Mutating a minibinder against a Rhizobium DUF1311 protein

The target is a DUF1311 domain-containing protein from Rhizobium.

Target sequence: MRRIILATFACVISGNAHADYREEIHNLAIQVNNATYSSLTTAYICRNVAGIDTYLKVRQKVEAVMARLSSDADLVRETIGSWETQLQKNRRYKNLGVTEKECTDALSDRDRKLDAAFNAMLDIRGDR

Starting binder: QITVDDFIALIEQYKDTGDSDLLEKAFQAIPALADTYDPADLFHLIIMLLQLYSFSSDGDLDDEEIKQYSSTIIDFAERLKEKKQQ

Modelled complex:
């Protein structure tokens, strides 16, 4: 159910194709959240191969994206801090044996998805 | 006609029971709140709810952390309600 709620969310919003602005914003918020968390998680998993500077740059971008969309930048920073705490506690992210190519490809993929979701959200909210 | 009070009630019940179906219902309630609340506020509410759901489902939070995250979500929703009642 946990992974399914992130996936099944899209099925719930498919009611009114042309007039459901609130469902589109809701779905894009989910996409942005998934993309920011995936970007940070990927950078954390890859920290020993891609380097700590790469992690810090990804974290900075994630914070900037969320702060641009959220009403409260301090809560964004606290949320990211909570994500970092959970990543550090989670034993499943230790010693994953990732290669430099896997990390480069994954980081690039996450960044493209983050940009796409962020720009789509800015467009629908009229925040350009 | 789902209200922010309905959303808060779902999170309060989740805080007391740990029943993940209540988080799913709270998640499904958020689009109805867009008639009243700004997208930037709802964006943050969605992030907090997804964080709670994801971490609790993976077993990453103990009972006290679940209560703290739930209370933080409730407090944020209460502040949204207070802003609109002025």
């Amino acid at each position: 159910m946990r992974r399914i709620i992130l996936a099944t969310f899209a099925c719930v919003i498919s009611g009114n194709a042309h007039a459901d602005y609130r469902e589109e914003i809701h779905n894009l918020a989910i996409q942005v959240n998934n993309a920011t968390y995936s970007s940070l998680t990927t950078a954390y998993i890859c920290r020993n191969v891609a380097g700590i500077d790469t992690y810090l740059k990804v974290r900075q971008k994630v914070e900037a994206v969320m702060a641009r969309l959220s009403s409260d930048a301090d809560l964004v920073r606290e949320t990211i801090g909570s994500w970092e705490t959970q990543l550090q506690k989670n034993r499943r992210y230790k010693n994953l044996g990732v290669t430099e190519k896997e990390c480069t490809d994954a980081l690039s993929d996450r960044d493209r998805k983050l940009d796409a979701a962020f720009n789509a959200m800015l467009d629908i909210r009229g925040d350009r | 006609q789902i209200t922010v009070d309905d959303f808060i009630a779902l999170i309060e019940q989740y805080k007391d029971t740990g029943d993940s179906d209540l988080l799913e219902k709270a998640f499904q309630a958020i689009p109805a709140l867009a008639d009243t609340y700004d997208p930037a506020d709802l964006f943050h509410l969605i992030i907090m709810l997804l964080q709670l759901y994801s971490f609790s489902s993976d077993g990453d939070l103990d009972d006290e952390e679940i209560k703290q995250y739930s209370s933080t979500i409730i407090d944020f929703a209460e502040r949204l309600k207070e802003k609109k009642q002025q």

All structures and binding changes here are computed predictions, not measurements.

How does F27E/I30V/A40S compare with the starting design?

Result: It is predicted to be neutral. Glu27 trades contact with target Phe9 for a hydrogen bond to target His26, which Val30 still touches. Ser40 hydrogen-bonds to target Leu69 and Arg125 but loses a backbone bond to target Ser71, so gains and losses may cancel. The start remains the incumbent, the design each candidate builds on until one outranks it.

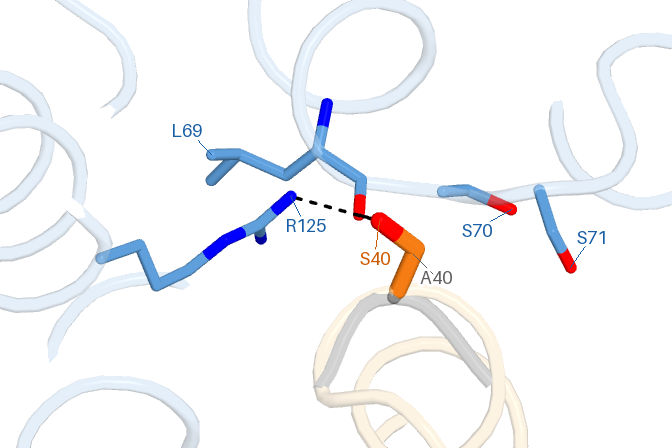
A40S (old side chain gray, new orange) with target Leu69, Ser70, Ser71 and Arg125 (blue). In every panel, a dashed line is a polar contact in that particular model; only those that persist from model to model count as bonds in the text.

What does I30F/D35T/E65Q do?

Result: Predicted binding is far weaker. No reliable pose emerges, but neutralizing binder Asp35 and Glu65 rules out their salt bridges to target Arg22 and Lys89, a plausible cost. Phe30 also adds bulk where isoleucine met target His26.

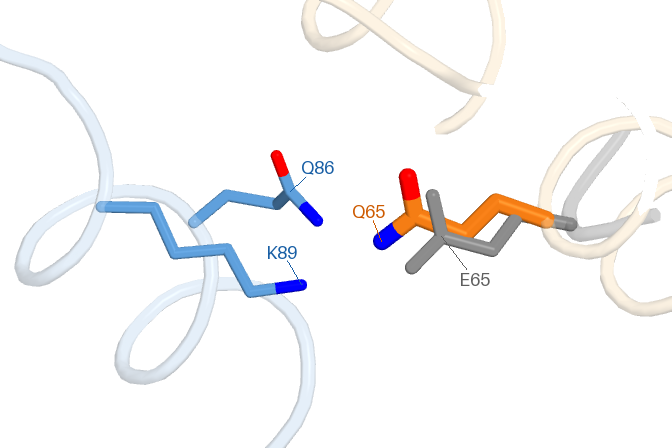
E65Q with target Gln86 and Lys89.

How does P31L/A40Y/R79W fare?

Result: It ranks far lower, and its placement is uncertain. Binder Ala40 sits against the target's Ser70 and Ser71 loop, where tyrosine may not fit, although the other mutations could contribute.

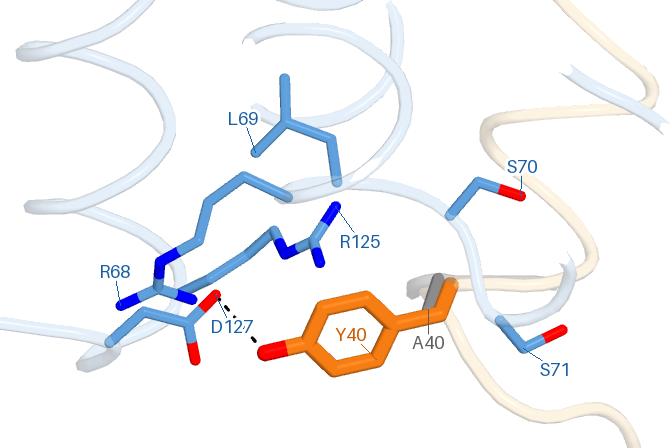
A40Y with target Ser70, Ser71 and Arg125.

What about A40Y/F43S?

Result: This candidate is predicted to bind far worse, with no dependable pose. Besides the possible crowding from Tyr40, serine removes the binder ring that covers target Ala29, Val32 and Leu69, probably sacrificing hydrophobic packing.

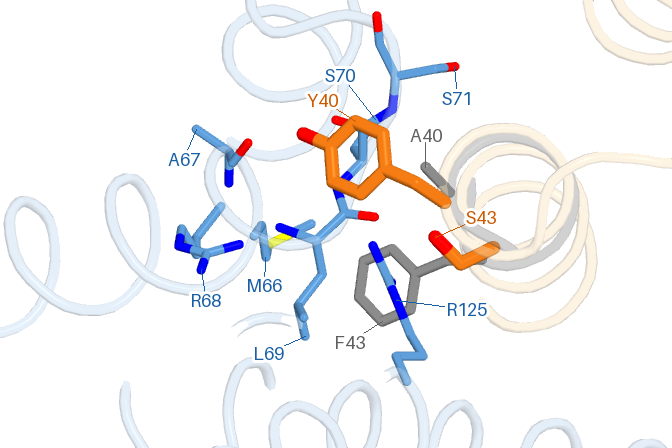
A40Y/F43S laid onto the incumbent's pose, with target Met66, Leu69, Ser70 and Ser71.

Where does E24Y/R79F rank?

Result: It ranks lower. Binder Glu24 has no stable target partner, Arg79 only grazes target Leu75, and neither new ring finds a lasting contact. The contacts leave the drop unexplained.

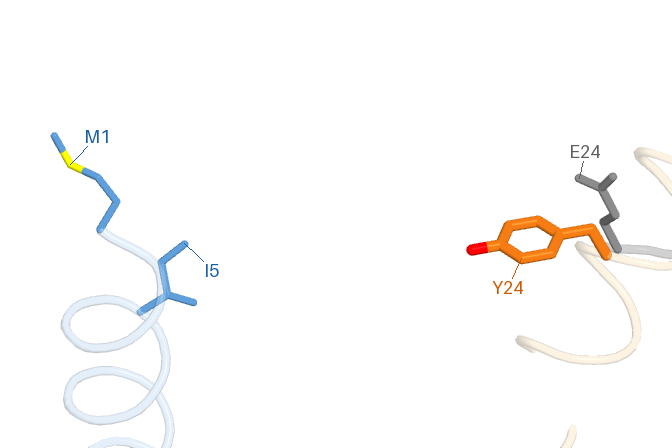
E24Y with target Met1 and Ile5.

What follows from I30Y/Y69S?

Result: The pair is predicted to diminish binding. Tyr30 still meets target His26, but neighboring binder Phe27 and Pro31 lose target Phe9 and Glu23, respectively. Ser69 seems too short to replace tyrosine against target Ser82.

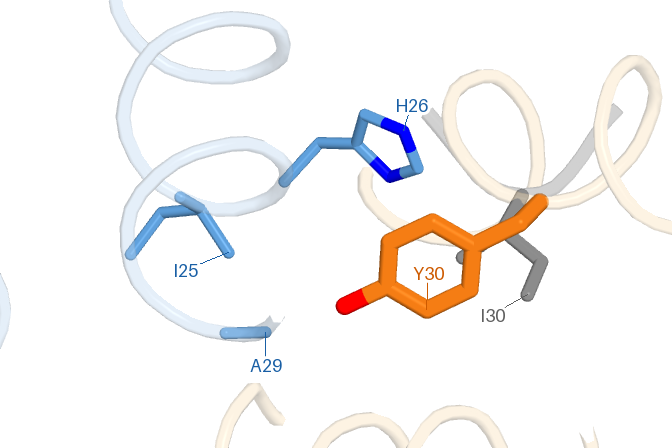
I30Y with target Ile25, His26 and Ala29.

How does P31K/I46V/I47V compare?

Result: It ranks far higher and becomes the incumbent. In the binder's second helix, Lys31 adds a salt bridge to target Glu23, which proline could only rest against. In the third, Val46 keeps target Ala29 and Ile30 while releasing His26, and Val47 keeps target Asn33 and Met66. Charge pairing and a trimmer fit may both help.

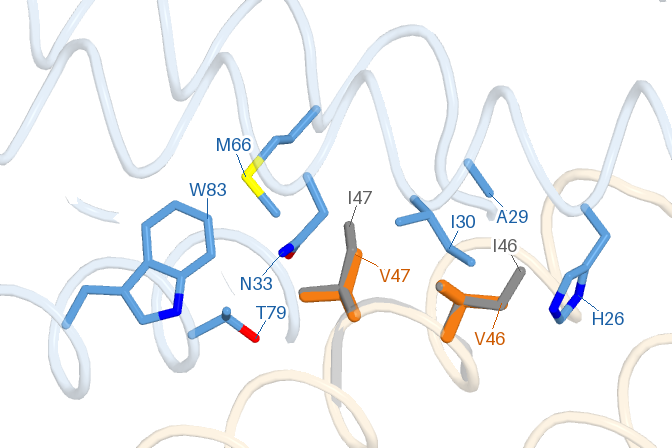
I46V/I47V with target His26, Ala29, Ile30, Asn33 and Met66.

What happens with E24F/K31H/D41N?

Result: Predicted binding is much weaker. His31 keeps target His26 but loses the bridge to target Glu23. Asn41 still hydrogen-bonds to target Ser71, yet binder Ala40 loses its packing on that loop. These losses apparently outweigh Phe24's new contact with target Phe9.

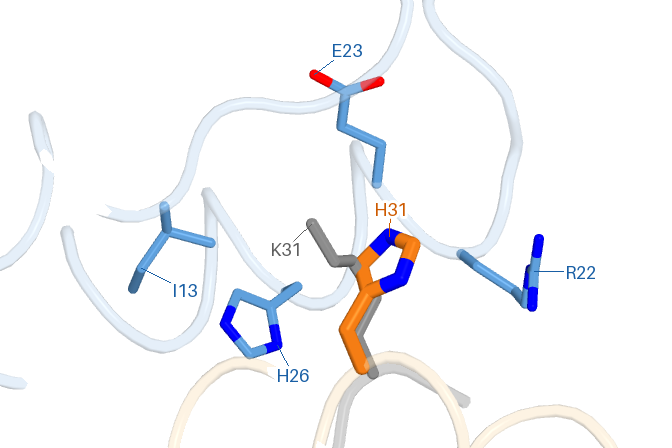
K31H with target Arg22, Glu23 and His26.

What is the effect of T36E/P39A?

Result: It is predicted to be deleterious. Binder position 36 has no persistent contact either way. Ala39 still touches target Arg125 but loses proline's backbone hydrogen bond to it and the packing against target Ile25, suggesting that the rigid ring helps seat the third helix.

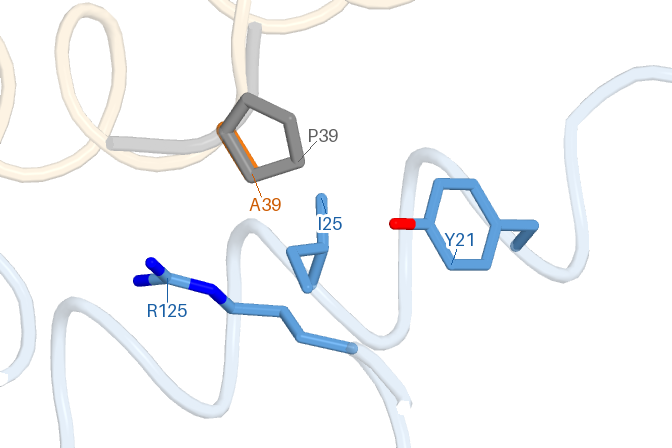
P39A with target Tyr21, Ile25 and Arg125.

How does Q51N/Y69R fare?

Result: It is predicted to bind better, and both mutations carry forward. The shorter Asn51 stays against target Trp83 and adds hydrogen bonds to it and to target Asn33. Arg69, in the fourth helix, hydrogen-bonds to target Ser82, which tyrosine only brushed. Better-placed polar groups may explain the gain.

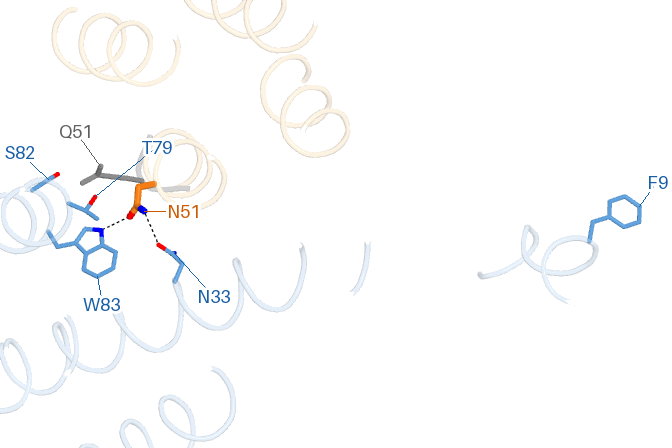
Q51N with target Asn33, Ser82 and Trp83.

What does D41L/N51Y/F55S do?

Result: It ranks far lower. Leu41's side chain cannot hydrogen-bond to target Ser71, and Ser55 gives up phenylalanine's packing against target Tyr37, Trp83 and Gln86. Tyr51 reaches target Tyr37, Ser82 and Trp83, apparently without compensating.

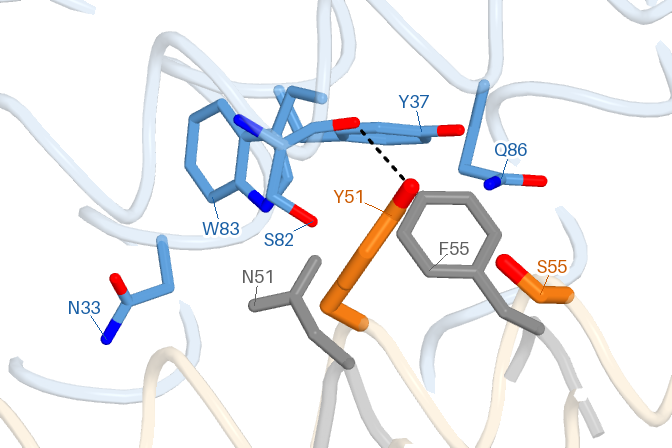
N51Y/F55S with target Tyr37, Ser82, Trp83 and Gln86.

Where does K31L/F55M/E65M land?

Result: It is predicted to diminish binding sharply. Leu31 and Met65 forfeit salt bridges to target Glu23 and Lys89, while Met55 keeps target Gln86 but loses Tyr37 and Trp83. Hydrophobic character alone seems a poor substitute for these charges and this ring.

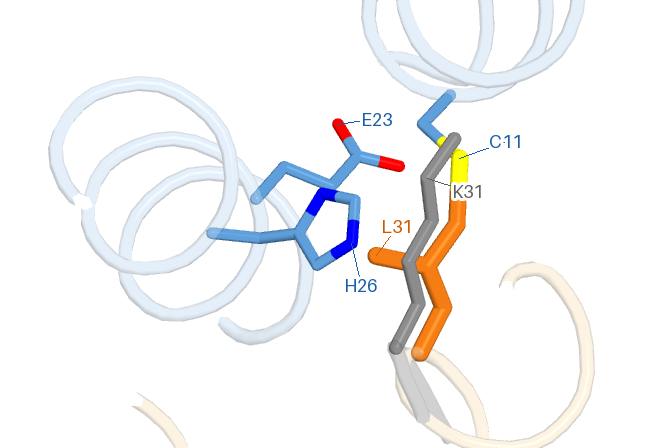
K31L with target Glu23 and His26.

What about F27L/D41E/N51Y?

Result: Predicted binding is stronger, making this the incumbent. Leu27 stays against target His26 and adds a hydrogen bond through its backbone, while Glu41 preserves the bond to target Ser71. Tyr51 exchanges asparagine's hydrogen bonds for one to target Gln86 and lies against target Ser82 and Trp83. The earlier N51Y candidate therefore probably suffered from its accompanying mutations.

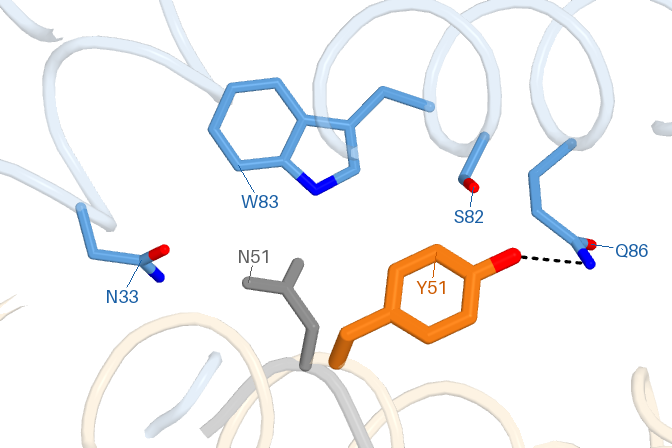
N51Y with target Asn33, Ser82, Trp83 and Gln86.

How does T17S/L27F/A32E compare?

Result: It ranks much lower. Phe27 loses the backbone bond and only skims target His26. Binder positions 17 and 32 have no stable target contacts before or after, but could affect the binder's own fold.

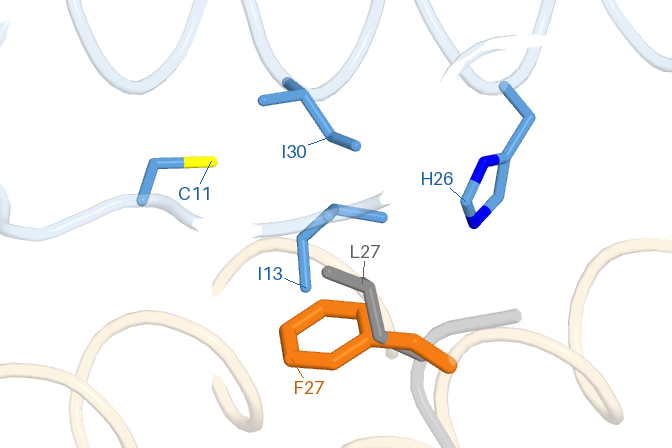
L27F with target His26 and Ile30.

What follows from L27I/R69Y/F76L?

Result: Predicted binding is far weaker, and the pose is unresolved. The replaced residues engage target His26, Ser82 and Leu75, respectively, so hydrogen bonding or packing could suffer at any of these sites.

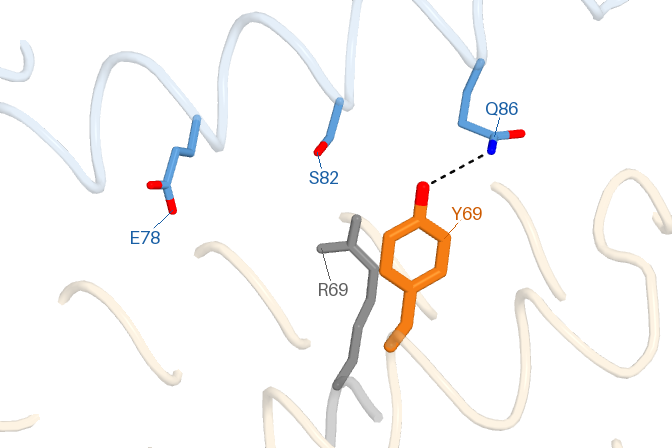
R69Y with target Glu78, Ser82 and Gln86.

What happens with L27F/V46I/L50A?

Result: The candidate is predicted to bind worse. Phe27 again hardly meets target His26, though Ile46 regains it. Ala50 loses leucine's contact with target Ile30 and scarcely reaches target Asn33, probably leaving the center underpacked.

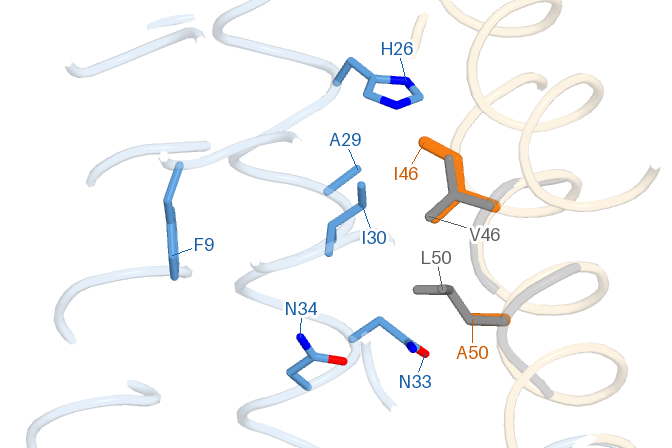
V46I/L50A with target His26, Ala29, Ile30 and Asn33.

How does H44Y/S54A/R69L fare?

Result: It is predicted to be strongly deleterious, with no trustworthy pose. Binder His44 hydrogen-bonds to target Ser70 beside Leu75, a site tyrosine may overfill. Leu69 cannot reproduce arginine's bond to target Ser82, while binder Ser54 has no lasting contact to lose.

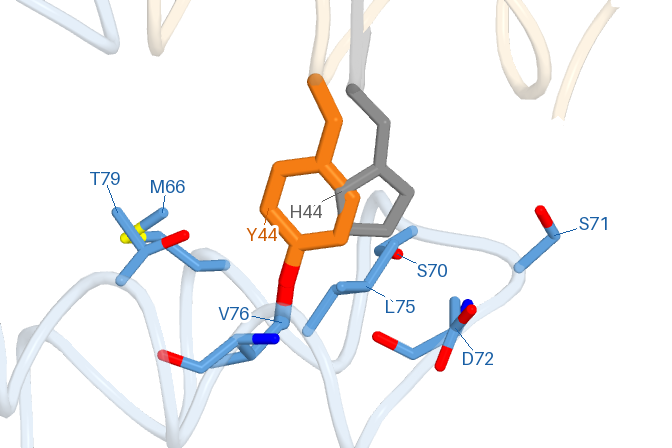
H44Y with target Ser70, Leu75 and Val76.

What is the effect of E24R/L27A/E41S?

Result: It ranks far lower and cannot be placed reliably. Ala27 and Ser41 may be too short to maintain contact with target His26 and Ser71. Arg24 reverses a charge that has no steady target partner.

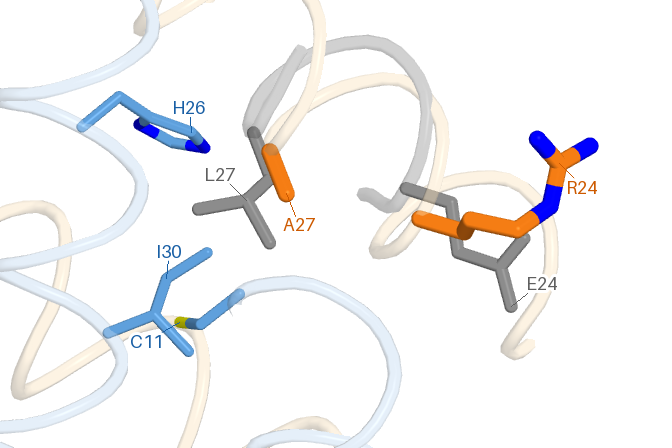
E24R/L27A with target Cys11, His26 and Ile30.

What does L27M/V46E/R69L do?

Result: It is predicted to bind much worse, and the pose shifts. Glu46 leaves target Ala29 and Ile30 to hydrogen-bond with target His26, suggesting that the nonpolar patch disfavors a charge. Met27 and Leu69 lose the hydrogen bonds to target His26 and Ser82.

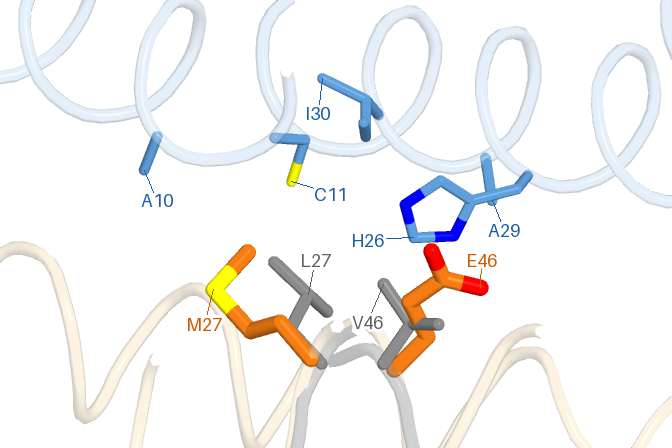
L27M/V46E with target His26, Ala29 and Ile30.

The best design carries F27L/P31K/D41E/I46V/I47V/Q51Y/Y69R and ranks far higher than the start, with a confidently predicted interface.

Final binder: QITVDDFIALIEQYKDTGDSDLLEKALQAIKALADTYDPAELFHLVVMLLYLYSFSSDGDLDDEEIKQRSSTIIDFAERLKEKKQQ

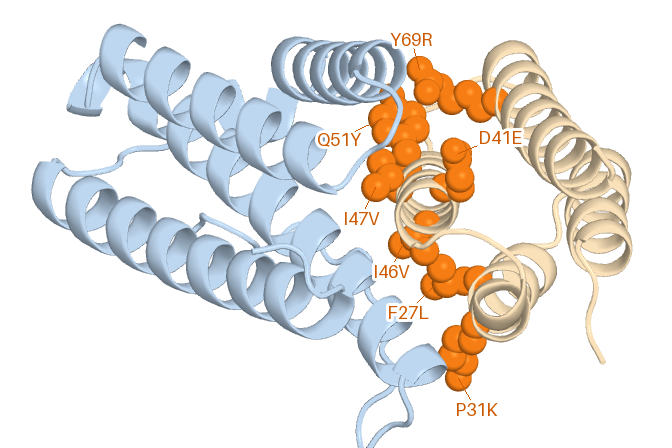
The final complex, with the target pale blue, the binder pale orange and mutated side chains as orange spheres.

The predictions favor a hydrophobic center on the binder's third helix. Phe43, compact Val46 and Val47, and Leu50 together cover target Ala29, Ile30, Val32, Asn33, Met66 and Leu69. Further along, aromatic Tyr51 and Phe55 meet the patch formed by target Tyr37, Trp83 and Gln86, though asparagine also serves at 51. At the helix's other end, Pro39 rests on target Ile25 and Arg125, while small Ala40 and hydrogen-bonding Glu41 and His44 suit the target's Ser70 and Ser71 loop.

On the flanking helices, the predictions favor Leu27 against target His26, Lys31 near target Glu23 (although their salt bridge is absent from the final model), acidic Asp35 opposite target Arg22, and a long donor, Arg69, reaching target Ser82. They disfavor candidates with tyrosine at binder position 40 or 44, a negative charge at 46, small side chains at 43, 50 or 55, or lost salt bridges. Because the mutations always come in groups, each single-position preference remains an inference.